The target is a cyclophilin-like fold protein from Streptomyces.

Target sequence: MKVALRVGDTTTQATLTDNATARAFATTLPVTVEMSDMLERELYGALPEPLPVAEKNRQTDYQAGQLVYWPPGPGLAVYYKHAGPPVPAPGMVVLGTIDGGLDAFTGHDGTAKVTIDRTG

Starting minibinder sequence: MRFRVTVDGKSKVYEFENILSKDADVLRFDLKNLDSGRVHEFEFNRKKLKPREIRDADGRIATLERL

Predicted complex (target, then binder):
Amino acid sequence: MKVALRVGDTTTQATLTDNATARAFATTLPVTVEMSDMLERELYGALPEPLPVAEKNRQTDYQAGQLVYWPPGPGLAVYYKHAGPPVPAPGMVVLGTIDGGLDAFTGHDGTAKVTIDRTG
Amino acid sequence: MRFRVTVDGKSKVYEFENILSKDADVLRFDLKNLDSGRVHEFEFNRKKLKPREIRDADGRIATLERL
């Protein structure tokens, strides 16, 4: 399943992972998340409701281009740079991979609104 | 990953050491001062601090710039 991410005047696409958390996330779309830039590696913001999590799918490592769910938030993150150490255990759930255009998530003076919706 | 951390106009260069915790609004993390080799704990709070501001263990506010 493909989704569009709009930030400012730019739209990118991501391909969702085949897992229960990503499927549940898809049912909440469209969603707009008020994100903060954390450590110049990710945009992160709160989701309105928690998503279901299978603990076996939680991981502490990440790659640039990943859209992830952070259960303690509950939060959504876009990793636009692979930099720094892993996140604390038990970690996060990967929701999908952004197909390109990661520069869209940089240069936002510390905050950005990101709107996510299904593509037709 | 290295950062310049500035307090009262004075800057030191740090290397990212570890993420200690992350909750809804607060990220706690360690940076290693590259001059002294000592590890210092910092906090970013997305609700209470401005972008690129962090707080040290003594409560002082610094600015953080990735190098």

Every structure and outcome described here is a computed prediction, with no binding measurement behind it.

What happens when Asp23Asn removes a negative charge from a loop of the binder? The modelled interface deteriorates sharply. Asp23 only grazes the target's Tyr44 and Trp70, yet with asparagine the binder can no longer be placed reliably on the target. Such faint contacts do not explain the loss. The starting sequence remains the working design.

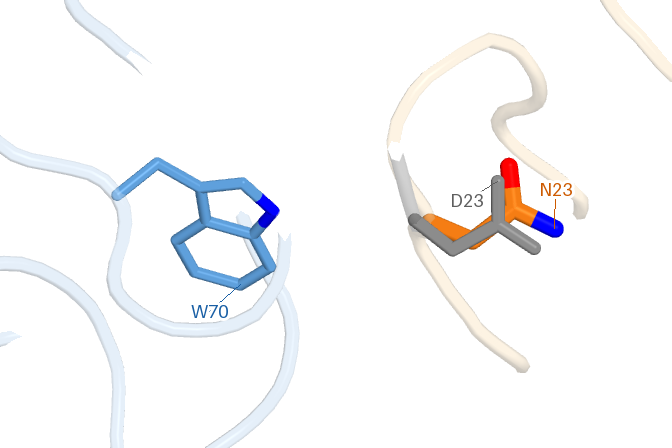
Asp23Asn beside the target's Trp70, with the old side chain in gray, the new one in orange and the target in blue. Each close-up shows one of several predicted models, with close polar atoms joined by dashes; the text goes by what most predictions agree on, which may be fewer bonds.

How does the binder fare with Arg66Ile, in its sixth strand? The replacement is predicted to be advantageous and enters the working design. Arg66 forms a salt bridge with the target's Glu40 and a hydrogen bond to its backbone, but also brings a positive charge close to the target's Lys81. Isoleucine gives up those bonds and simply rests against Glu40, so relief from charge repulsion may outweigh their loss. Elsewhere, the binder's Asp23 gains a backbone hydrogen bond with the target's Tyr44, while binder residues Ile19, Ala24 and Arg46 lose some packing.

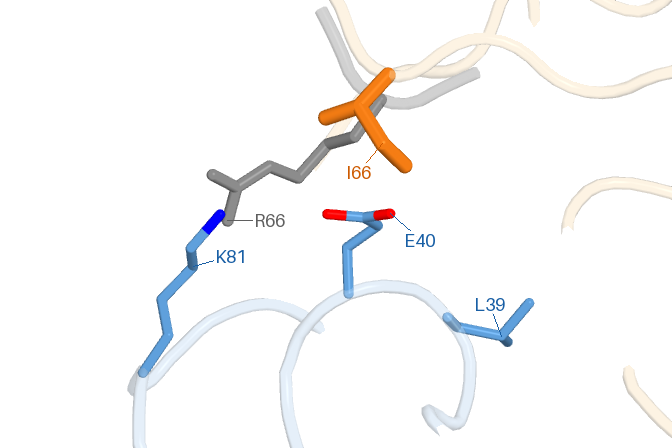
Arg66Ile with the target's Leu39, Glu40 and Lys81.

What does Pro51Arg do in a binder loop? The modelled interface improves, and the arginine is carried forward. Proline lies against the target's Asp109 and Gly110. Arginine reaches along the target's Asp37, Gly107, His108 and Asp109, forming salt bridges with Glu40 and Asp109 and a backbone-to-backbone hydrogen bond with Asp109. A long, positive side chain plausibly suits this acidic patch, and replacing proline also frees a backbone NH for bonding.

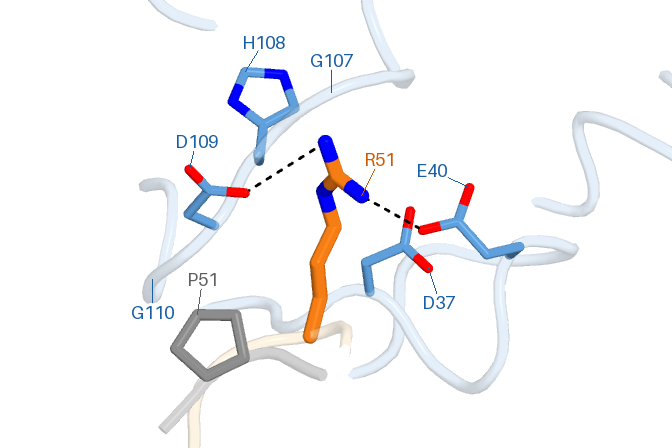
Pro51Arg among the target's Asp37, Glu40, Gly107, His108, Asp109 and Gly110.

What follows from Lys22Arg, an exchange of positive residues in the binder's second strand? It is predicted to be severely damaging, so lysine stays. Both residues form a salt bridge with the target's Glu42, lie against its Tyr44 and Trp70, and make a backbone hydrogen bond with Trp70. These local contacts do not explain the difference. The binder's Arg51 does lose its backbone bond to the target's Asp109, which suggests that accommodating the bulkier arginine shifts the binder.

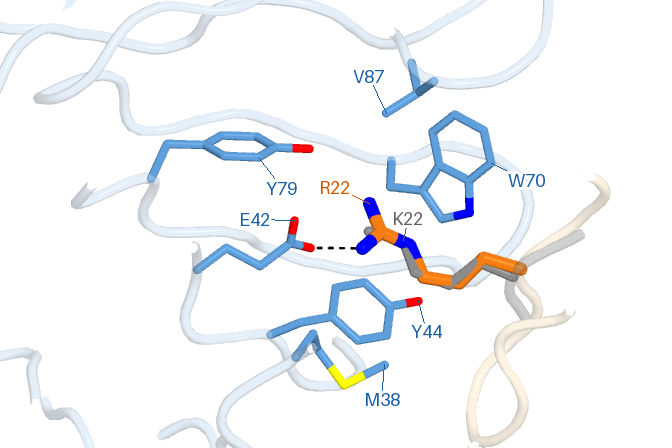
Lys22Arg with the target's Met38, Glu42, Tyr44, Trp70, Tyr79 and Val87.

How does Phe3Arg play out in the binder's first strand? It is predicted to be tolerated, with no clear gain, and is not adopted. Phenylalanine hardly reaches the target's Leu39, whereas arginine hydrogen-bonds to the target backbone at Leu39 and Ala83. The binder's Ile19 and Arg52 also pick up contacts with the target's Arg41 and Glu40, respectively. The new hydrogen bonds may do little more than replace bonds to water.

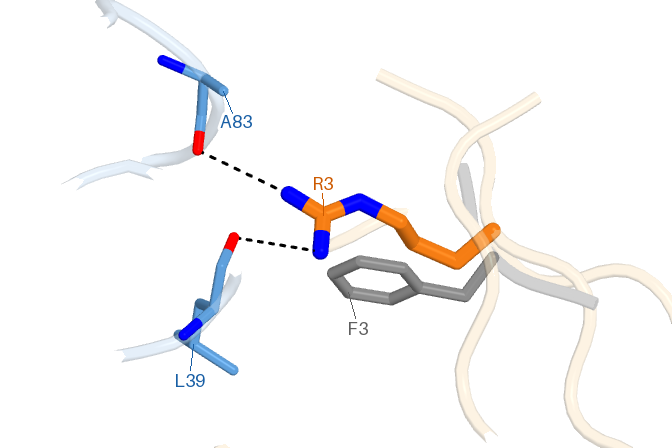
Phe3Arg near the target's Leu39 and Ala83.

What about Met1Ile, at the binder's amino terminus? The modelled interface deteriorates, and methionine is retained. Met1 touches the target's Ala83, and isoleucine touches both Ala83 and His82. The binder's Ile19 also meets the target's Pro85, and the binder's Arg52 meets the target's Glu40. The variant thus makes more contacts while faring worse, and they offer no evident reason for the result.

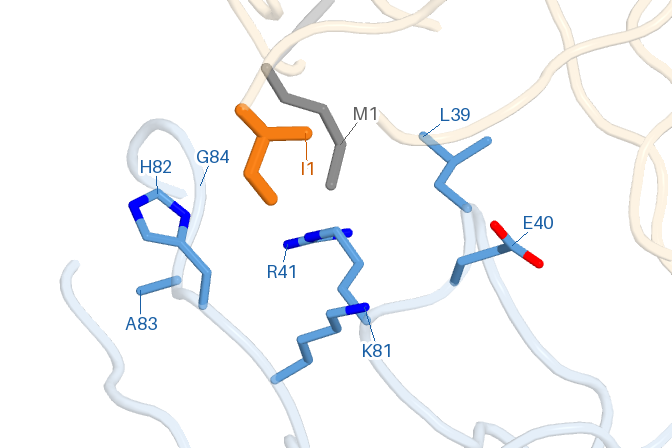
Met1Ile with nearby target residues, including Lys81, His82, Ala83 and Gly84.

What is the effect of Ile54Lys, in the binder's fifth strand? The prediction is one of heavy damage, and the variant is set aside. Ile54 sits just within reach of the target's Leu39, and with lysine no dependable model of the complex emerges. A charge may be unwelcome so near a hydrophobic side chain, or the isoleucine may support the binder's own fold.

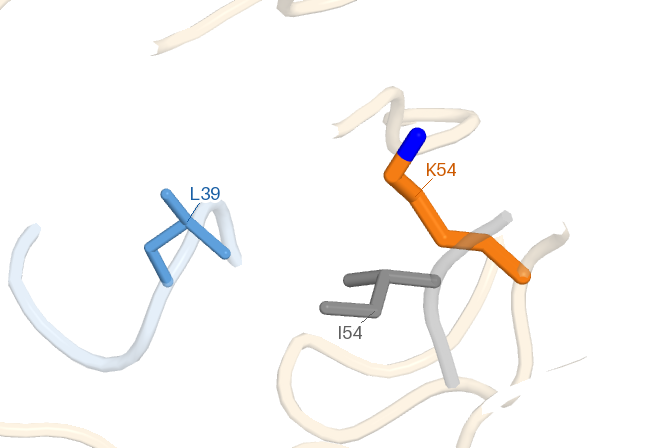
Ile54Lys laid onto the working design's pose, beside the target's Leu39.

How does the interface respond to Phe16His, which changes the ring at a position in the binder's second strand? It deteriorates greatly in the model, so phenylalanine stays. Phe16 lies against the target's Leu39 and Pro85, while histidine touches Gly84 and Pro85 and leaves Leu39. Among other shifts, the binder's Met1 loses contact with the target's Ala83. The smaller, more polar ring is probably a poor partner for this nonpolar surface.

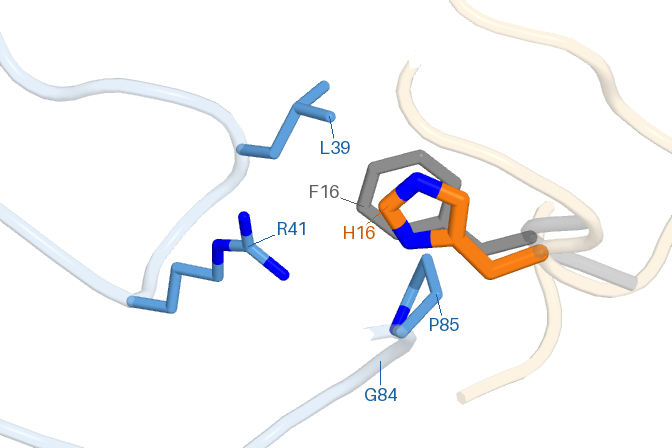
Phe16His with the target's Leu39, Arg41, Gly84 and Pro85.

What comes of Leu27Ile, which moves a side-chain branch in the binder's third strand? The modelled interface improves, and Ile27 joins Ile66 and Arg51 in the working design. Either isomer sits against the target's Met38 and Leu39, and the only added contact is between the binder's Arg52 and the target's Glu40. Isoleucine branches next to the backbone and generally favors strands, so it may steady this one or fit the surface more closely. The contacts alone do not settle the cause.

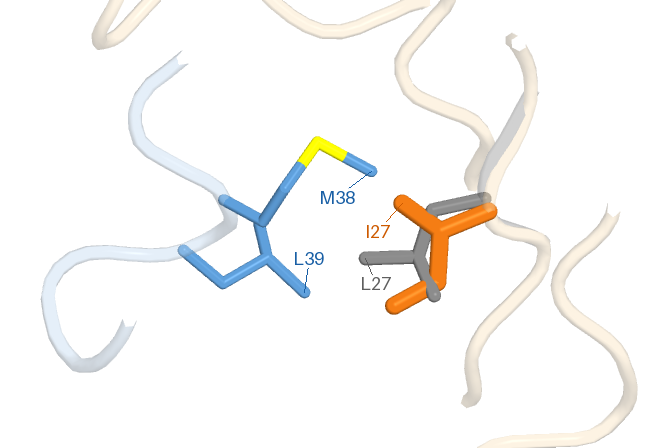
Leu27Ile against the target's Met38 and Leu39.

In this new setting, what happens when Ile66Arg restores the binder's original residue? The reversal is predicted to be damaging, and isoleucine is kept. Arginine still touches the target's Glu40, this time without a salt bridge, and again places its charge near the target's Lys81. The binder's Arg52 also loses its packing against Glu40. This supports the inference that a positive charge is unfavorable at position 66.

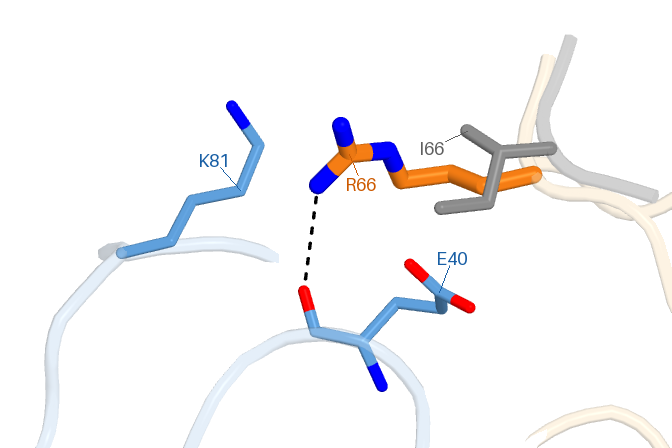
Ile66Arg beside the target's Glu40 and Lys81.

Where does Phe16Leu, with an aliphatic side chain in place of the ring, leave the binder? Its modelled interface deteriorates, though less than with histidine, and the working design is unchanged. Leucine preserves the contacts with the target's Leu39 and Pro85, while packing shifts elsewhere and the binder's Arg52 no longer lies against the target's Glu40. Hydrophobic character seems to meet only part of the need here, with the broad phenyl ring probably filling the space better.

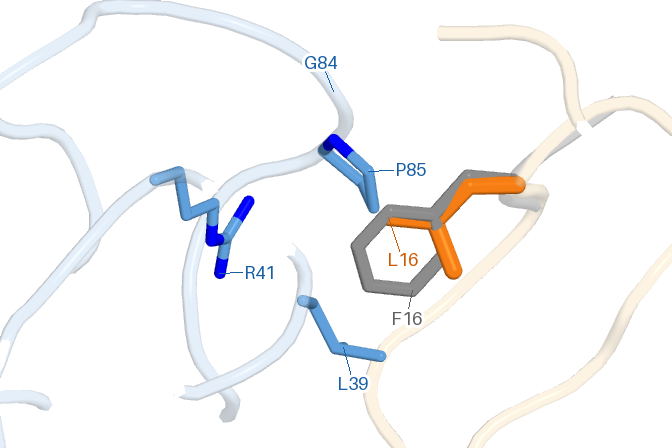
Phe16Leu with the target's Leu39, Arg41, Gly84 and Pro85.

What does Phe29Lys bring to the binder's third strand? It is predicted to be highly damaging and is dropped. Phe29 rests on the target's Leu39, as do the binder's Phe16 and Ile27, and the lysine variant finds no convincing bound arrangement. Placing a charge in this hydrophobic cluster probably disrupts the packing around Leu39.

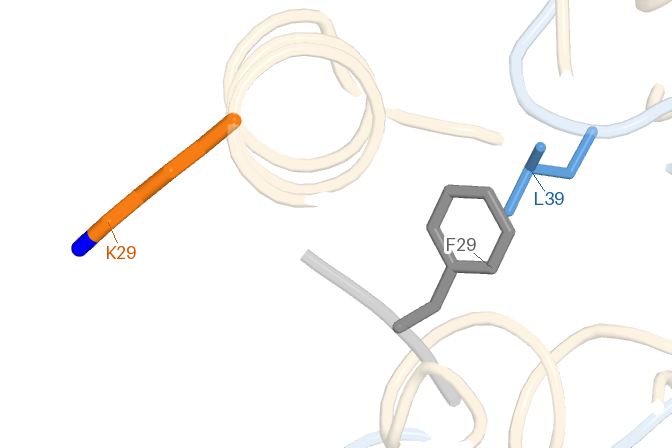
Phe29Lys superimposed on the working design's pose, next to the target's Leu39.

How does Leu20Phe, a larger hydrophobic residue in the binder's second strand, turn out? The modelled interface deteriorates drastically, and leucine remains. Leu20 makes only glancing contact with the target's Pro88, but with phenylalanine the binder's placement becomes uncertain. That slight contact cannot account for the result, although the ring might crowd its neighbors within the binder.

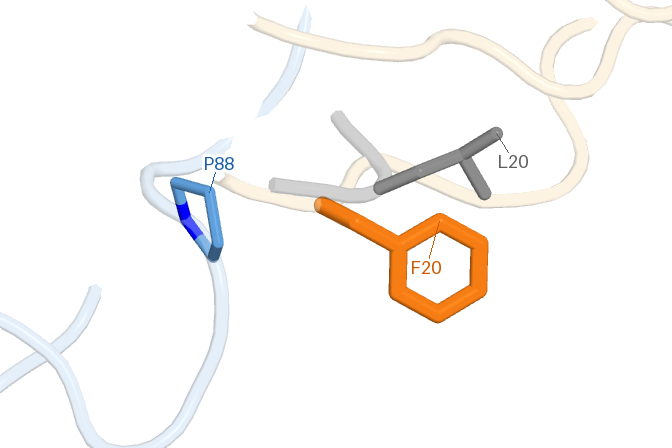
Leu20Phe near the target's Pro88.

What results from Arg46Lys, which keeps the positive charge in a binder loop? The replacement is predicted to be damaging and is not retained. Arg46 hydrogen-bonds to the target's Ser36 and the backbone of its Glu34, and lies along Ser36 and Met38. Lysine keeps only the packing against Ser36. The position appears to depend on arginine's reach and its flat guanidinium group, which can donate hydrogen bonds to several partners.

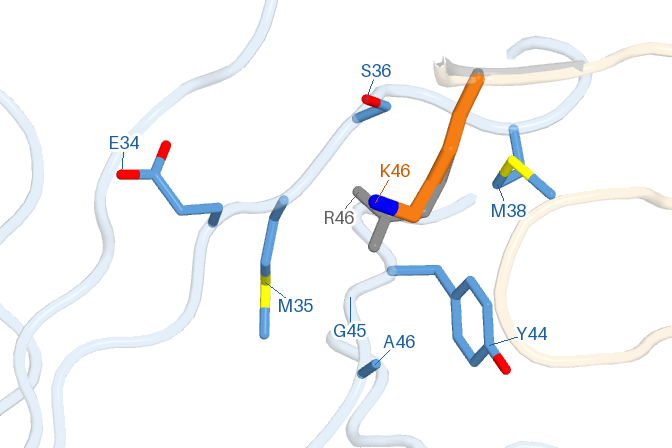
Arg46Lys with nearby target residues, including Glu34, Ser36, Met38 and Tyr44.

What happens with Phe16Val in the binder's second strand? The modelled interface deteriorates steeply, so Phe16 stays. Valine touches the target's Pro85 but not its Leu39. The binder's Ile27 also loses Leu39, and its Arg51 loses both the contact with the target's Gly107 and the backbone bond to Asp109. Reaching Leu39 may be what separates the replacements at position 16, since leucine does so and suffers less than valine or histidine.

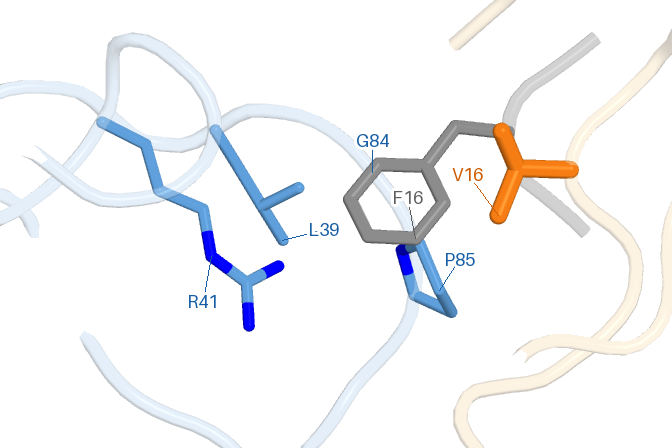
Phe16Val with the target's Leu39, Arg41, Gly84 and Pro85.

How does Ile66Met, a longer and more flexible side chain, affect the binder's sixth strand? The modelled interface is essentially unchanged in quality, and the working design keeps isoleucine. Methionine maintains the contact with the target's Glu40 and also reaches its Lys81. Because a neutral residue can touch Lys81 at no evident cost, the trouble with arginine here is more likely its charge than its length.

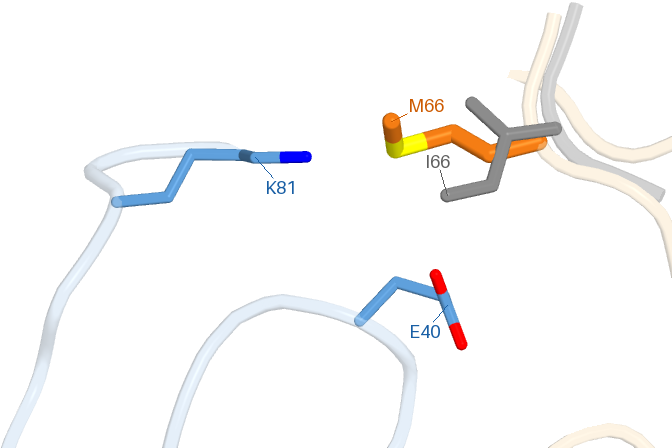
Ile66Met beside the target's Glu40 and Lys81.

What does the binder loop replacement Arg52Ile do? It is predicted to be severely damaging, and arginine is preserved. In the working design, Arg52 lies against the target's Glu40 and forms a salt bridge with it. Isoleucine cannot supply that pairing, and the variant yields no trustworthy complex. The lost charge is a likely cause, though a branched residue could also distort the loop that carries the binder's Arg51.

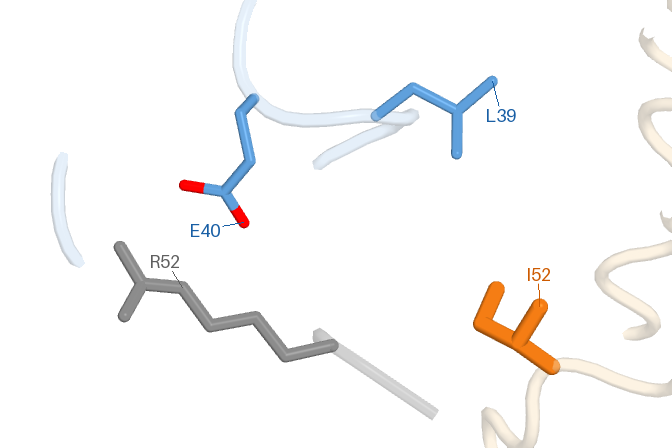
Arg52Ile laid onto the working design's pose, with the target's Leu39 and Glu40.

How does the binder's second strand fare with Lys22His? The modelled interface deteriorates markedly, and the variant is discarded. Histidine keeps the packing against the target's Tyr44 and Trp70 and the backbone bond with Trp70, and even adds a hydrogen bond to Trp70, but the salt bridge to the target's Glu42 disappears. The binder's Asp23 and Arg51 also lose their backbone bonds with the target's Tyr44 and Asp109, respectively. Since arginine keeps the salt bridge and also fares very poorly, lysine's shape seems to matter along with its charge.

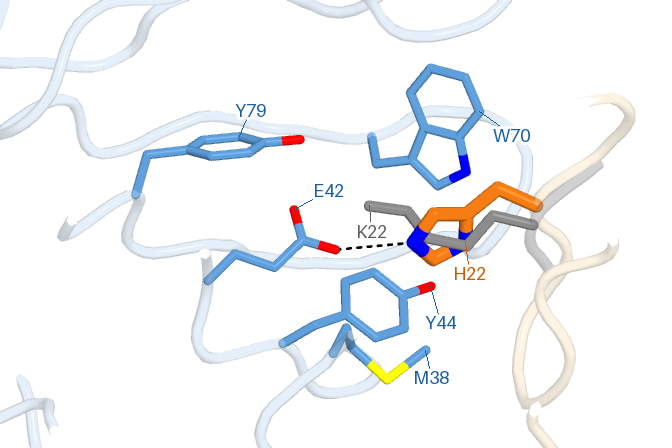
Lys22His among the target's Met38, Glu42, Tyr44, Trp70 and Tyr79.

What follows when Arg51Gln puts a neutral polar residue in the binder's loop? The change is predicted to be damaging, so Arg51 stays. Glutamine hydrogen-bonds to the target's Asp37 and Glu40 and touches Asp37 and Gly110. It lacks arginine's salt bridges to Glu40 and Asp109, as well as the backbone bond with Asp109. Neutral hydrogen bonds appear to be an incomplete substitute for charge pairing on this acidic patch.

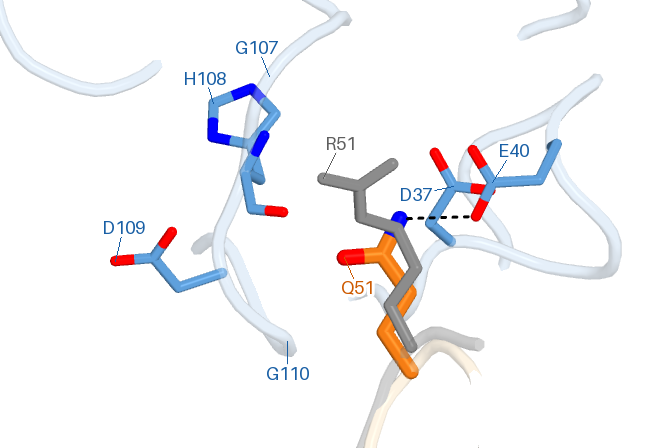
Arg51Gln with the target's Asp37, Glu40, Gly107, His108, Asp109 and Gly110.

The best design overall carries Leu27Ile, Pro51Arg and Arg66Ile. Its interface is modelled with confidence and is predicted to be far better than that of the starting design.

Final sequence: MRFRVTVDGKSKVYEFENILSKDADVIRFDLKNLDSGRVHEFEFNRKKLKRREIRDADGRIATLEIL

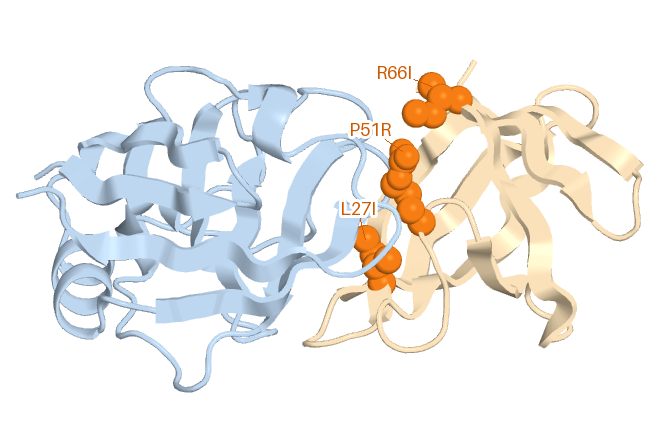
The whole final complex, with the target in pale blue, the binder in pale orange and the side chains that differ from the start as orange spheres.

The predictions favor a binder that covers the target's Met38, Leu39 and Pro85 with well-fitted hydrophobic side chains. On the binder, that means phenylalanine at position 16 spanning Leu39 and Pro85, isoleucine at 27 over Met38 and Leu39, and phenylalanine at 29 against Leu39. The binder's Phe44 and Ile19 add further nonpolar contacts, though no variant tests them.

Around this center, the predictions favor particular positive residues on the binder: Lys22 for the target's Glu42, Tyr44 and Trp70, Arg46 for its Glu34 backbone and Ser36, Arg51 for its Glu40 and Asp109, and Arg52 for its Glu40. Binder position 66, next to the target's Lys81, does better with a neutral residue such as isoleucine or methionine.

The models disfavor lysine at binder positions 29 and 54, smaller or more polar residues at 16, and exchanges between lysine and arginine at 22 and 46. They also favor keeping the binder's Met1, Leu20 and Asp23, where the replacements tried are predicted to cost more than the modest contacts would suggest.